# Side-chain swaps in a minibinder against TcmP

A loop phenylalanine, next to a leucine and just ahead of a short helical stretch, marks the site studied here on the three-Cys-motif partner protein TcmP from Pseudomonadota. All structures and binding effects below come from calculation rather than experiment.

Target sequence: MPPRIENYHGREQSFIKHLFLNKYLESAAYKLFQGRSPVFNFVDAFAGPWRVSDTNRYSDASFSQAIETLETVRRSLLDMGRPGLKVRFRFCERNPVSVAKLREFAVEKPEFDIQVFSGQFEDNLDGIRAACRDGFTFTFIDPTGWNVESAKVFEFLRSLNGEFLFNFMAEEVNRHAGWDGVAASVGRFLADPAWKDAFEAMPEGSNETKILQLLKAKMKEARVATYLTDMAIRKPREDRIKMRLILGTHSGIGVEVFRTVQEKVEKEAVRTRHAIQTEESRQSQLFPEDQIIAFETDRDGVGCSAHVGWATELLLQTVSQRPGIAFGPLASEVMELVPVRTTHLNKIATTNRKAGLLRFDLPNGKRTPSPDTRLWTGTASDK

Starting binder: MRFTRSERRFLRRILRFFYRHYAPKFGDDFRNLYHSLMKLLETGDDEEFMRILRRYQRLLRRFFR

Backbone model:
């Protein structure tokens, strides 16, 4: 069963986080299983349960929702004639009370391949890696603070065939004025004991932006992913960022799925905030929901005017630097950095072709480029 | 029923957004309705604001069918 907002009163940003996770898992599992990988491992590195509303079925817990999502995909494909698909669940939790609850949950569900690892995630990496052998592994890393030994976690992620989703606690990062008392923890979190020198050397930006860029740079150095992309999740009653979800993937398809799911989830986040505000004001609902969504997503949503402009500049610059680049790889590189979907890039490409800034051949009978379409600068471009 | 201060701020922002994005697609009628709505928010004539808003919405709905 997908996440249900009524289980998240006072925690609506967690509803949005779980909605993203499960929509991404659904899309990724369908694409993976169609690509002849028969095994999908799901790792919940900080599984809980913690602060759940449903203490009987854990319907608002990430681990329970992931089971429902992935087993629904497997069952659907079995019904379509695709046998031999397997889903494995690997849950890690250090709190003994939560571990006991996880083990009771697992015992009650013998039809699923669930293994529970007790202790810190970093102390269980070898066991979890062994339990994910010979499969695609998706690792959900949702820590509750700076207590992550990223050097060990990066080695684990690099050793797997898979992807990860990392919850970056943006609000907590932005609250630190002087970093006193947490500098060593941030060093471990960034896998860089000299992080403060790099931080102080960075140009203007918020603490959140700087730490995020340092973390992503370290993830790239450790080769945990080819593409690192992220989205913000905002607080339900304030115009402030609460967290960022970072996807690490080796696949351009993963980036495309991320941006597609991001767009859907951002619209749902607007619906959620609007519903909360309407109940509280009672008289603020003067516009249809689709108009509210258009208005609210204009500032920084997927495909907003600012992002289309940024994507256009990056696309044109990349083609100028690498004439003949294929549209597929080009689109993946742009979508890694800029919140746009392939449909936006299709329009950017065709608009700039008509303007003489790009040259490419259209596929037979098509109005937009294919992944194999090669691009060059046009005759109107600056040389 | 009277608009709160928070509601007036919201209304100014959303009307400006639609004006900015869709005025080039509509003629002078849309522009005139926008300016009338912004003035009515300033003067506090909320009943007339609602009447003009319905006309503004009829034009805008062509885009959000």
């Amino acid at each position: 069963m997908p996440p249900r907002i009524e289980n998240y009163h006072g925690r609506e940003q967690s509803f949005i986080k779980h909605l993203f996770l499960n929509k991404y898992l659904e899309s990724a599992a369908y694409k993976l299983f169609q690509g002849r990988s028969p095994v999908f491992n799901f790792v919940d590195a900080f599984a809980g349960p913690w602060r759940v509303s449903d203490t009987n079925r854990y319907s608002d817990a990430s681990f329970s929702q992931a089971i429902e999502t992935l087993e629904t995909v497997r069952r659907s494909l079995l019904d379509m004639g695709r046998p031999g698909l397997k889903v494995r669940f690997r849950f890690c939790e250090r709190n003994p009370v939560s571990v006991a609850k996880l083990r009771e949950f697992a015992v009650e569900k013998p039809e699923f391949d669930i293994q529970v690892f007790s202790g810190q995630f970093e102390d269980n990496l070898d066991g979890i890696r062994a339990a994910c052998r010979d499969g695609f592994t998706f690792t959900f890393i949702d820590p509750t603070g700076w207590n992550v030994e990223s050097a060990k976690v990066f080695e684990f992620l690099r050793s797997l065939n898979g992807e990860f989703l990392f919850n970056f606690m943006a609000e907590e990062v932005n609250r630190h004025a002087g970093w006193d008392g947490v500098a060593a923890s941030v060093g471990r979190f960034l896998a860089d004991p000299a992080w403060k020198d790099a931080f102080e050397a960075m140009p203007e930006g918020s603490n959140e932006t700087k730490i995020l860029q340092l973390l992503k740079a370290k993830m790239k150095e450790a080769r945990v992913a080819t593409y690192l992309t992220d989205m913000a999740i905002r607080k339900p009653r304030e115009d402030r960022i609460k967290m960022r979800l970072i996807l690490g993937t080796h696949s351009g398809i993963g980036v495309e799925v991320f941006r597609t799911v991001q767009e859907k989830v951002e619209k749902e986040a607007v619906r959620t905030r609007h519903a909360i505000q309407t109940e509280e004001s009672r008289q603020s609902q003067l516009f249809p929901e689709d108009q509210i969504i258009a208005f609210e997503t204009d500032r920084d949503g997927v495909g907003c005017s600012a992002h289309v402009g940024w994507a256009t500049e990056l696309l044109l610059q990349t083609v100028s630097q690498r004439p003949g680049i294929a549209f597929g790889p080009l689109a993946s590189e742009v979508m890694e950095l800029v919140p746009v979907r392939t449909t936006h890039l299709n329009k950017i490409a065709t608009t700039n072709r008509k303007a003489g800034l790009l040259r490419f051949d259209l596929p037979n009978g098509k109005r937009t480029p294919s992944p194999d379409t090669r691009l060059w600068t046009g005759t109107a471009s600056d040389k | 029923m009277r608009f709160t201060r928070s509601e007036r701020r919201f209304l100014r922002r959303i009307l400006r957004f639609f004006y900015r994005h869709y005025a080039p697609k509509f003629g002078d009628d849309f522009r005139n309705l926008y300016h009338s709505l912004m003035k009515l928010l300033e003067t506090g004539d909320d009943e007339e604001f609602m009447r003009i808003l319905r006309r503004y919405q009829r034009l805008l709905r062509r885009f959000f069918r």

The 65-residue binder faces this phenylalanine, Phe287, with its first and third helices. Throughout, residues numbered up to 65 belong to the binder and those above 200 to the target. Each mutant is built from, and compared with, the best design so far.

## 1. p.Phe10Tyr, p.Phe18Leu, p.Arg58Gly

Phe10 rests on the target's Ile292 and Phe295, Phe18 on Phe287 and Gln291, and Arg58 has no stable partner. The mutant is a better predicted binder and is carried forward. Tyr10 keeps Phe295 and reaches Gln283, Leu18 retains both partners, and Gly58 stays unengaged. A hydroxyl may suit the polar edge of the site, although no swap is tested alone.

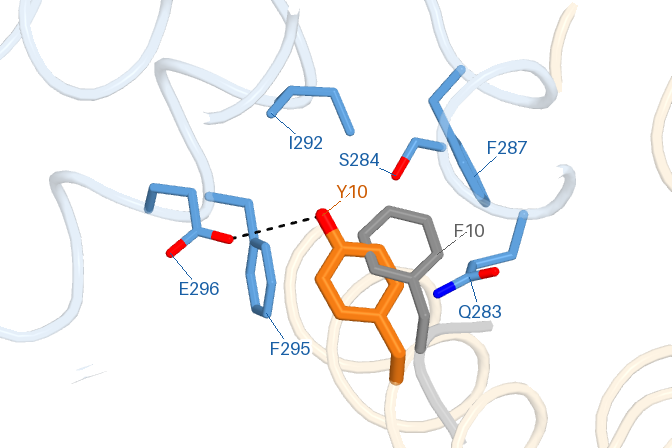
The p.Phe10Tyr swap near Gln283, Ile292 and Phe295, with the old side chain gray, the new one orange and target residues blue. Only one of the repeated predictions is pictured each time, with dashes for its possible hydrogen bonds; some don't hold up in repeat predictions, and the text doesn't count them.

## 2. p.Arg13Val, p.Phe49Leu, p.Leu53Met

Arg13 lies against Phe295, close to the like-charged Arg299. Phe49 grazes Leu286, and Leu53 covers Leu286 and Phe287. The calculation strongly disfavors this mutant and finds no reliable binding mode. Leucine's branched shape may fit position 53 better than flexible methionine does.

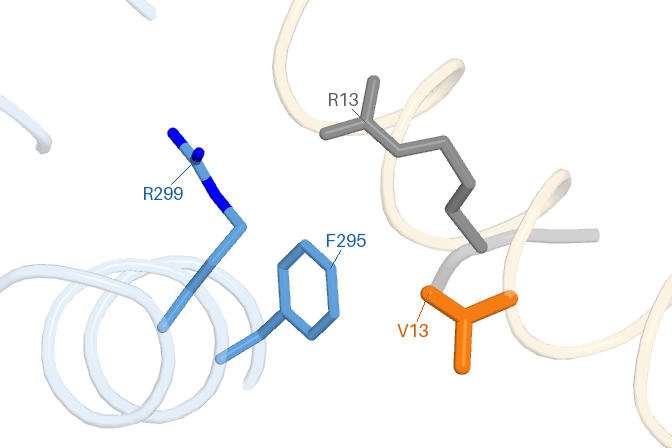
The p.Arg13Val swap beside the target's Phe295 and Arg299.

## 3. p.Glu7Ile, p.Leu15Ala, p.Phe64Tyr

Glu7 forms a salt bridge with Arg282 and touches Gln283, Leu15 contacts Phe287, and Phe64 meets Asp290, Gln291 and Ala294. The predicted effect is strongly negative, leaving the binder's placement uncertain. Isoleucine cannot form the salt bridge, and alanine probably leaves Phe287 less covered.

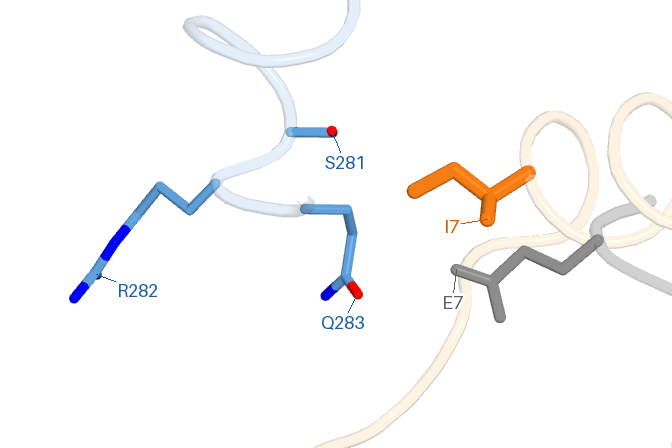
The p.Glu7Ile swap beside the target's Arg282 and Gln283.

## 4. p.Arg13Gly, p.Ile14Val, p.Leu60Ile

Arg13 still sits on Phe295 near Arg299, Ile14 contacts Phe287, Ile292 and Phe295, and Leu60 brushes Gln291. These swaps are together computed to be favorable and are retained. Gly13 only skims Phe295, Val14 keeps the same hydrophobic partners, and Ile60 remains marginal. Tyr10 gains contact with Glu296, while Glu7 and Phe64 lose some packing. Relief of charge repulsion may help, but cannot guarantee a gain, since mutant 2 also removes Arg13.

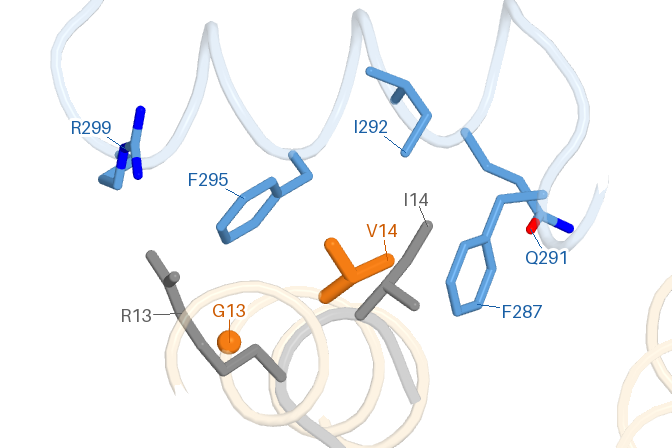
The p.Ile14Val and p.Arg13Gly swaps near the target's Phe287, Ile292, Phe295 and Arg299.

## 5. p.Leu11Trp, p.His21Lys, p.Thr43Ser

Leu11 touches Leu286 and Phe287, whereas His21 and Thr43 have no lasting target contact. The result is a much poorer predicted binder. The binder shifts: Trp11 holds only Phe287, Lys21 grazes Gln291 and Ala294, and Ser43 stays clear. Tyr22 gains a hydrogen bond to Gln291, but Phe3 and Met50 leave Leu286, and Leu15 leaves Phe287. The bulky indole plausibly displaces its neighbors.

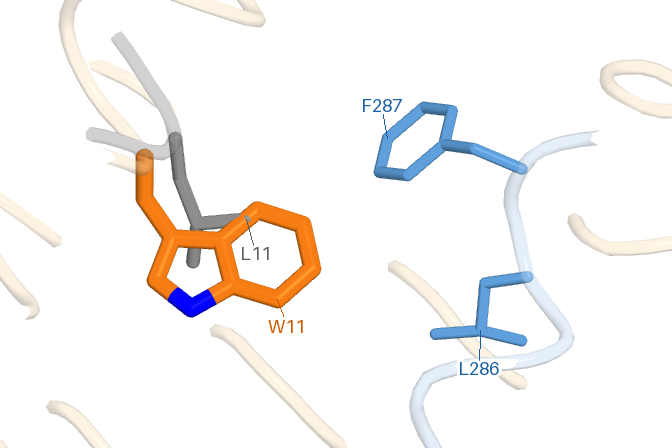
The p.Leu11Trp swap beside the target's Leu286 and Phe287.

## 6. p.Leu15Trp, p.Phe49Tyr, p.Gln57Val

Leu15 lies on Phe287, Phe49 lightly touches Leu286, and Gln57 hydrogen-bonds to Gln291 and the Leu286 backbone. This combination is predicted to be deleterious. In a shifted arrangement, Trp15 still meets Phe287, Tyr49 is unengaged, and Val57 leans on Leu286 without either hydrogen bond. Leu11 loses both Leu286 and Phe287. Crowding by tryptophan and loss of the glutamine amide may both contribute.

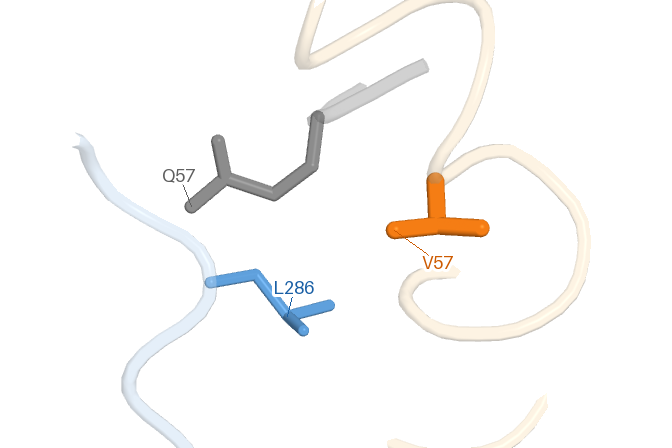
The p.Gln57Val swap beside the target's Leu286, with the old binder superposed on the new pose.

## 7. p.Leu15Ile, p.His21Lys, p.Phe26Leu

Leu15 contacts Phe287, while His21 and Phe26 have no stable target partners. The calculation favors this mutant, which becomes the best design so far. Ile15 stays on Phe287, Lys21 and Leu26 remain unengaged, and Leu11 loses Leu286. These contacts do not explain the gain. The presence of Lys21 here does suggest that it is not the main problem in mutant 5.

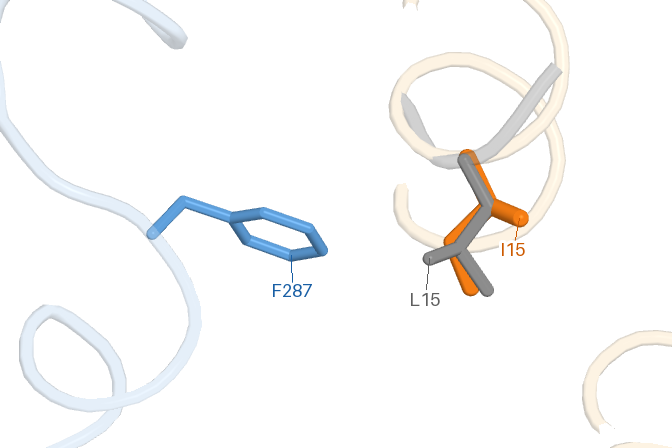
The p.Leu15Ile swap beside the target's Phe287.

## 8. p.Leu18Asn, p.Leu53Tyr, p.Gln57Thr

Leu18 meets Phe287 and Gln291, Leu53 covers Leu286 and Phe287, and Gln57 bonds to Gln291 and the Leu286 backbone. The mutant is computed to be highly unfavorable, and no dependable complex emerges. Asparagine and tyrosine bring polar groups to a hydrophobic patch, and threonine is probably too short to replace glutamine's bonds.

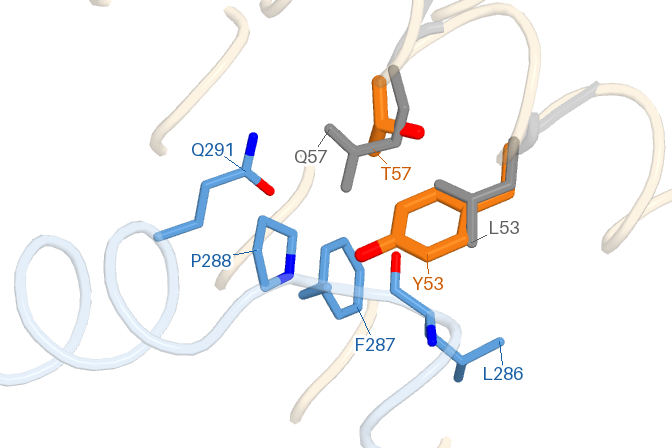
The p.Leu53Tyr and p.Gln57Thr swaps near the target's Leu286, Phe287 and Gln291, with the mutant superposed on the earlier design's pose.

## 9. p.Arg20Lys, p.Leu53His, p.Ile60Met

Arg20 forms a salt bridge with Asp298, Leu53 sits on Leu286 and Phe287, and Ile60 skims Gln291. Here the predicted effect is negative. His53 keeps both partners and adds a hydrogen bond to the Leu286 backbone, while Met60 remains peripheral. Lys20, however, loses the salt bridge, and Tyr10 loses contact with Asp239. The new bond may not repay these losses or the cost of burying a polar ring.

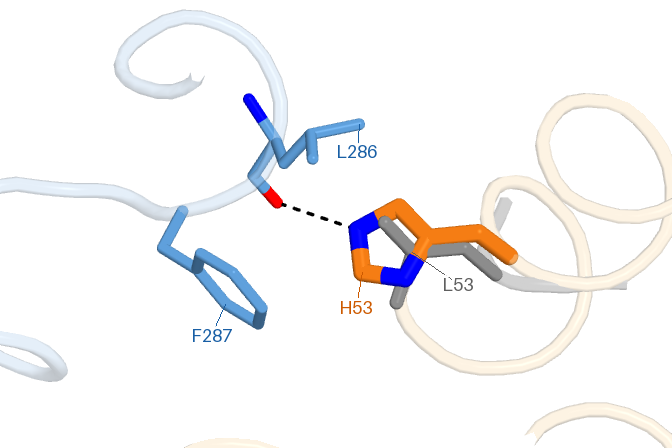
The p.Leu53His swap beside the target's Leu286 and Phe287.

## 10. p.Tyr10Phe, p.Val14Ile, p.Gln57Met

Tyr10 touches Asp239, Phe295 and Glu296, hydrogen-bonding to the last. Val14 contacts Phe287, Ile292 and Phe295, and Gln57 bonds to Leu286 and Gln291. This mutant is heavily disfavored by the calculation. Phe10 now lies against Phe287, Ile292 and Phe295, Ile14 keeps valine's partners, and Met57 rests on Phe287. The hydrogen bonds from positions 10 and 57 disappear, and added hydrophobic contact apparently cannot replace them.

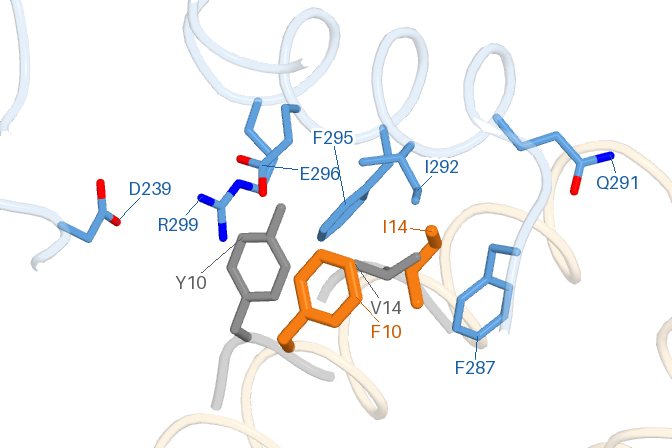
The p.Tyr10Phe and p.Val14Ile swaps among the target's Asp239, Phe287, Ile292, Phe295 and Glu296.

## 11. p.Leu11Arg, p.Phe17Gln, p.Arg20His

Leu11 contacts Phe287, Phe17 lies across Ala294, Phe295 and Asp298, and Arg20 pairs with Asp298. The swaps are predicted to be severely deleterious, with no trustworthy docked structure. Two hydrophobic side chains become charged or polar, and the shorter, mostly neutral histidine is unlikely to sustain the salt bridge.

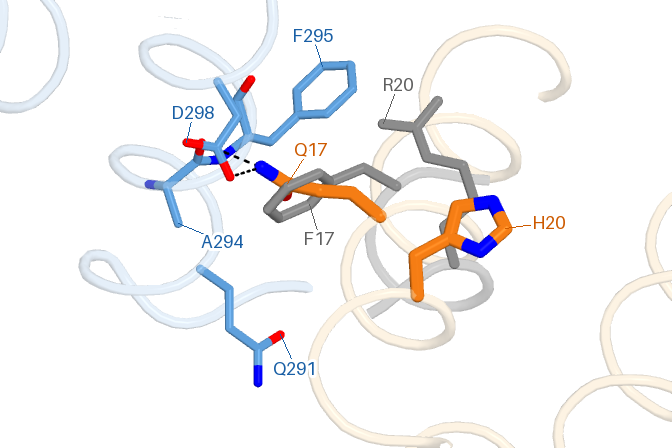
The p.Phe17Gln and p.Arg20His swaps near the target's Ala294, Phe295 and Asp298.

## 12. p.Gly13Ala, p.Val14Lys, p.Leu53Val

Gly13 grazes Phe295, Val14 nestles among Phe287, Ile292 and Phe295, and Leu53 covers Leu286 and Phe287. A far poorer predicted binder results, and its position on the target is unresolved. Lysine probably places a charge in the hydrophobic center of the site, while valine at 53 may be too short.

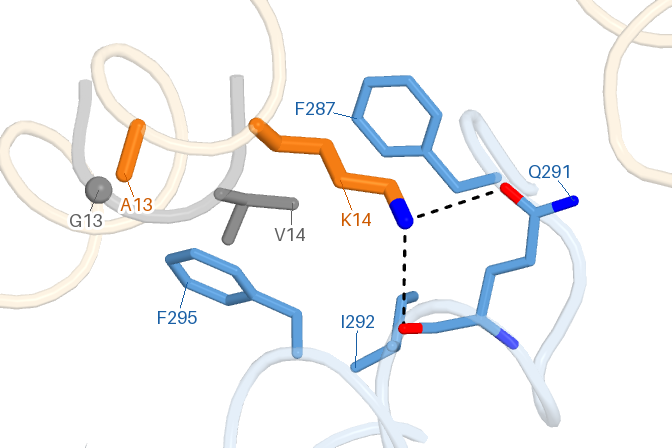
The p.Val14Lys and p.Gly13Ala swaps near the target's Phe287, Ile292 and Phe295.

## 13. p.Phe17Leu, p.Leu18Ala, p.Gln57Val

Phe17 spans Ala294, Phe295 and Asp298, Leu18 touches Phe287 and Gln291, and Gln57 bonds to Leu286 and Gln291. The combined effect is computed to be very unfavorable, without a credible bound arrangement. Every side chain shrinks, which likely thins the packing as well as removing glutamine's hydrogen bonds.

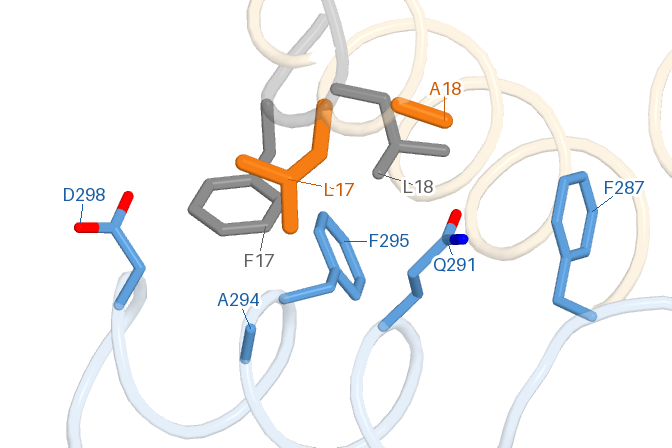
The p.Phe17Leu and p.Leu18Ala swaps near the target's Phe287, Gln291, Ala294, Phe295 and Asp298.

## 14. p.Glu7Ser, p.Leu53Phe, p.Ile60Gln

Glu7 by now has no stable target contact, Leu53 lies on Leu286 and Phe287, and Ile60 brushes Gln291. The calculation disfavors this mutant by a wide margin. Ser7 gains a hydrogen bond to Gln283, Phe53 keeps both partners, and Gln60 stays marginal, but Gln57 loses its bond to Gln291. The larger ring at 53 may disturb this nearby glutamine.

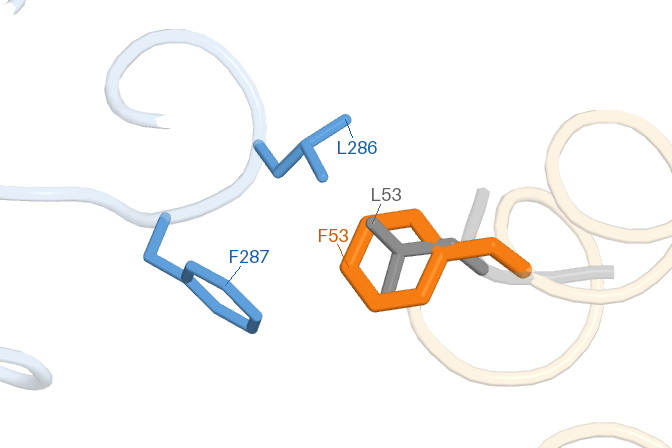
The p.Leu53Phe swap beside the target's Leu286 and Phe287.

## What the predictions favor

The best design overall is mutant 7, which also carries the swaps of mutants 1 and 4. It is a far better predicted binder than the starting design, and its interface is modelled with confidence.

Final binder: MRFTRSERRYLRGVIRFLYRKYAPKLGDDFRNLYHSLMKLLETGDDEEFMRILRRYQGLIRRFFR

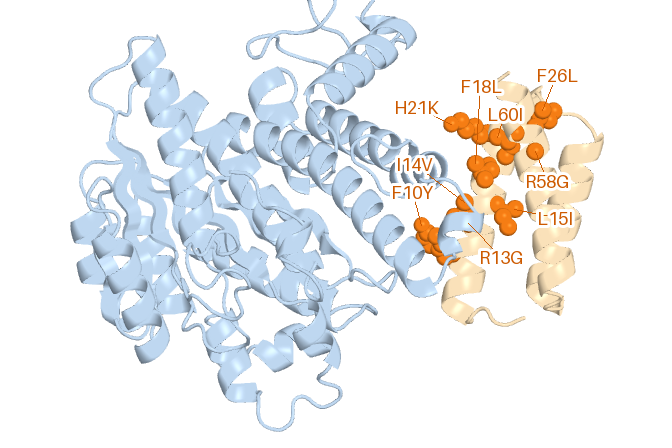
The final complex, with the target pale blue, the binder pale orange and side chains that differ from the start shown as orange spheres.

Because swaps are always tested in groups, preferences at single positions are inferences. The predictions favor moderately sized aliphatic side chains around the target's Phe287: Leu11, Val14, Ile15, Leu18 and Leu53 of the binder, with Met50 helping to cover Leu286. Every mutant that replaces Leu53 is disfavored. Along the target helix, Phe17 supplies an aromatic face for Ala294 and Phe295, and nearby position 13 needs no side chain.

Around this core, the favored design places Tyr10 to hydrogen-bond with Glu296, Arg20 to pair with Asp298, and Gln57 to bond with Gln291 and the Leu286 backbone. The calculations argue against tryptophan at 11 or 15, alanine at 15 or 18, charged or polar side chains in the core, and any trade of glutamine's hydrogen bonds at 57 for hydrophobic contact.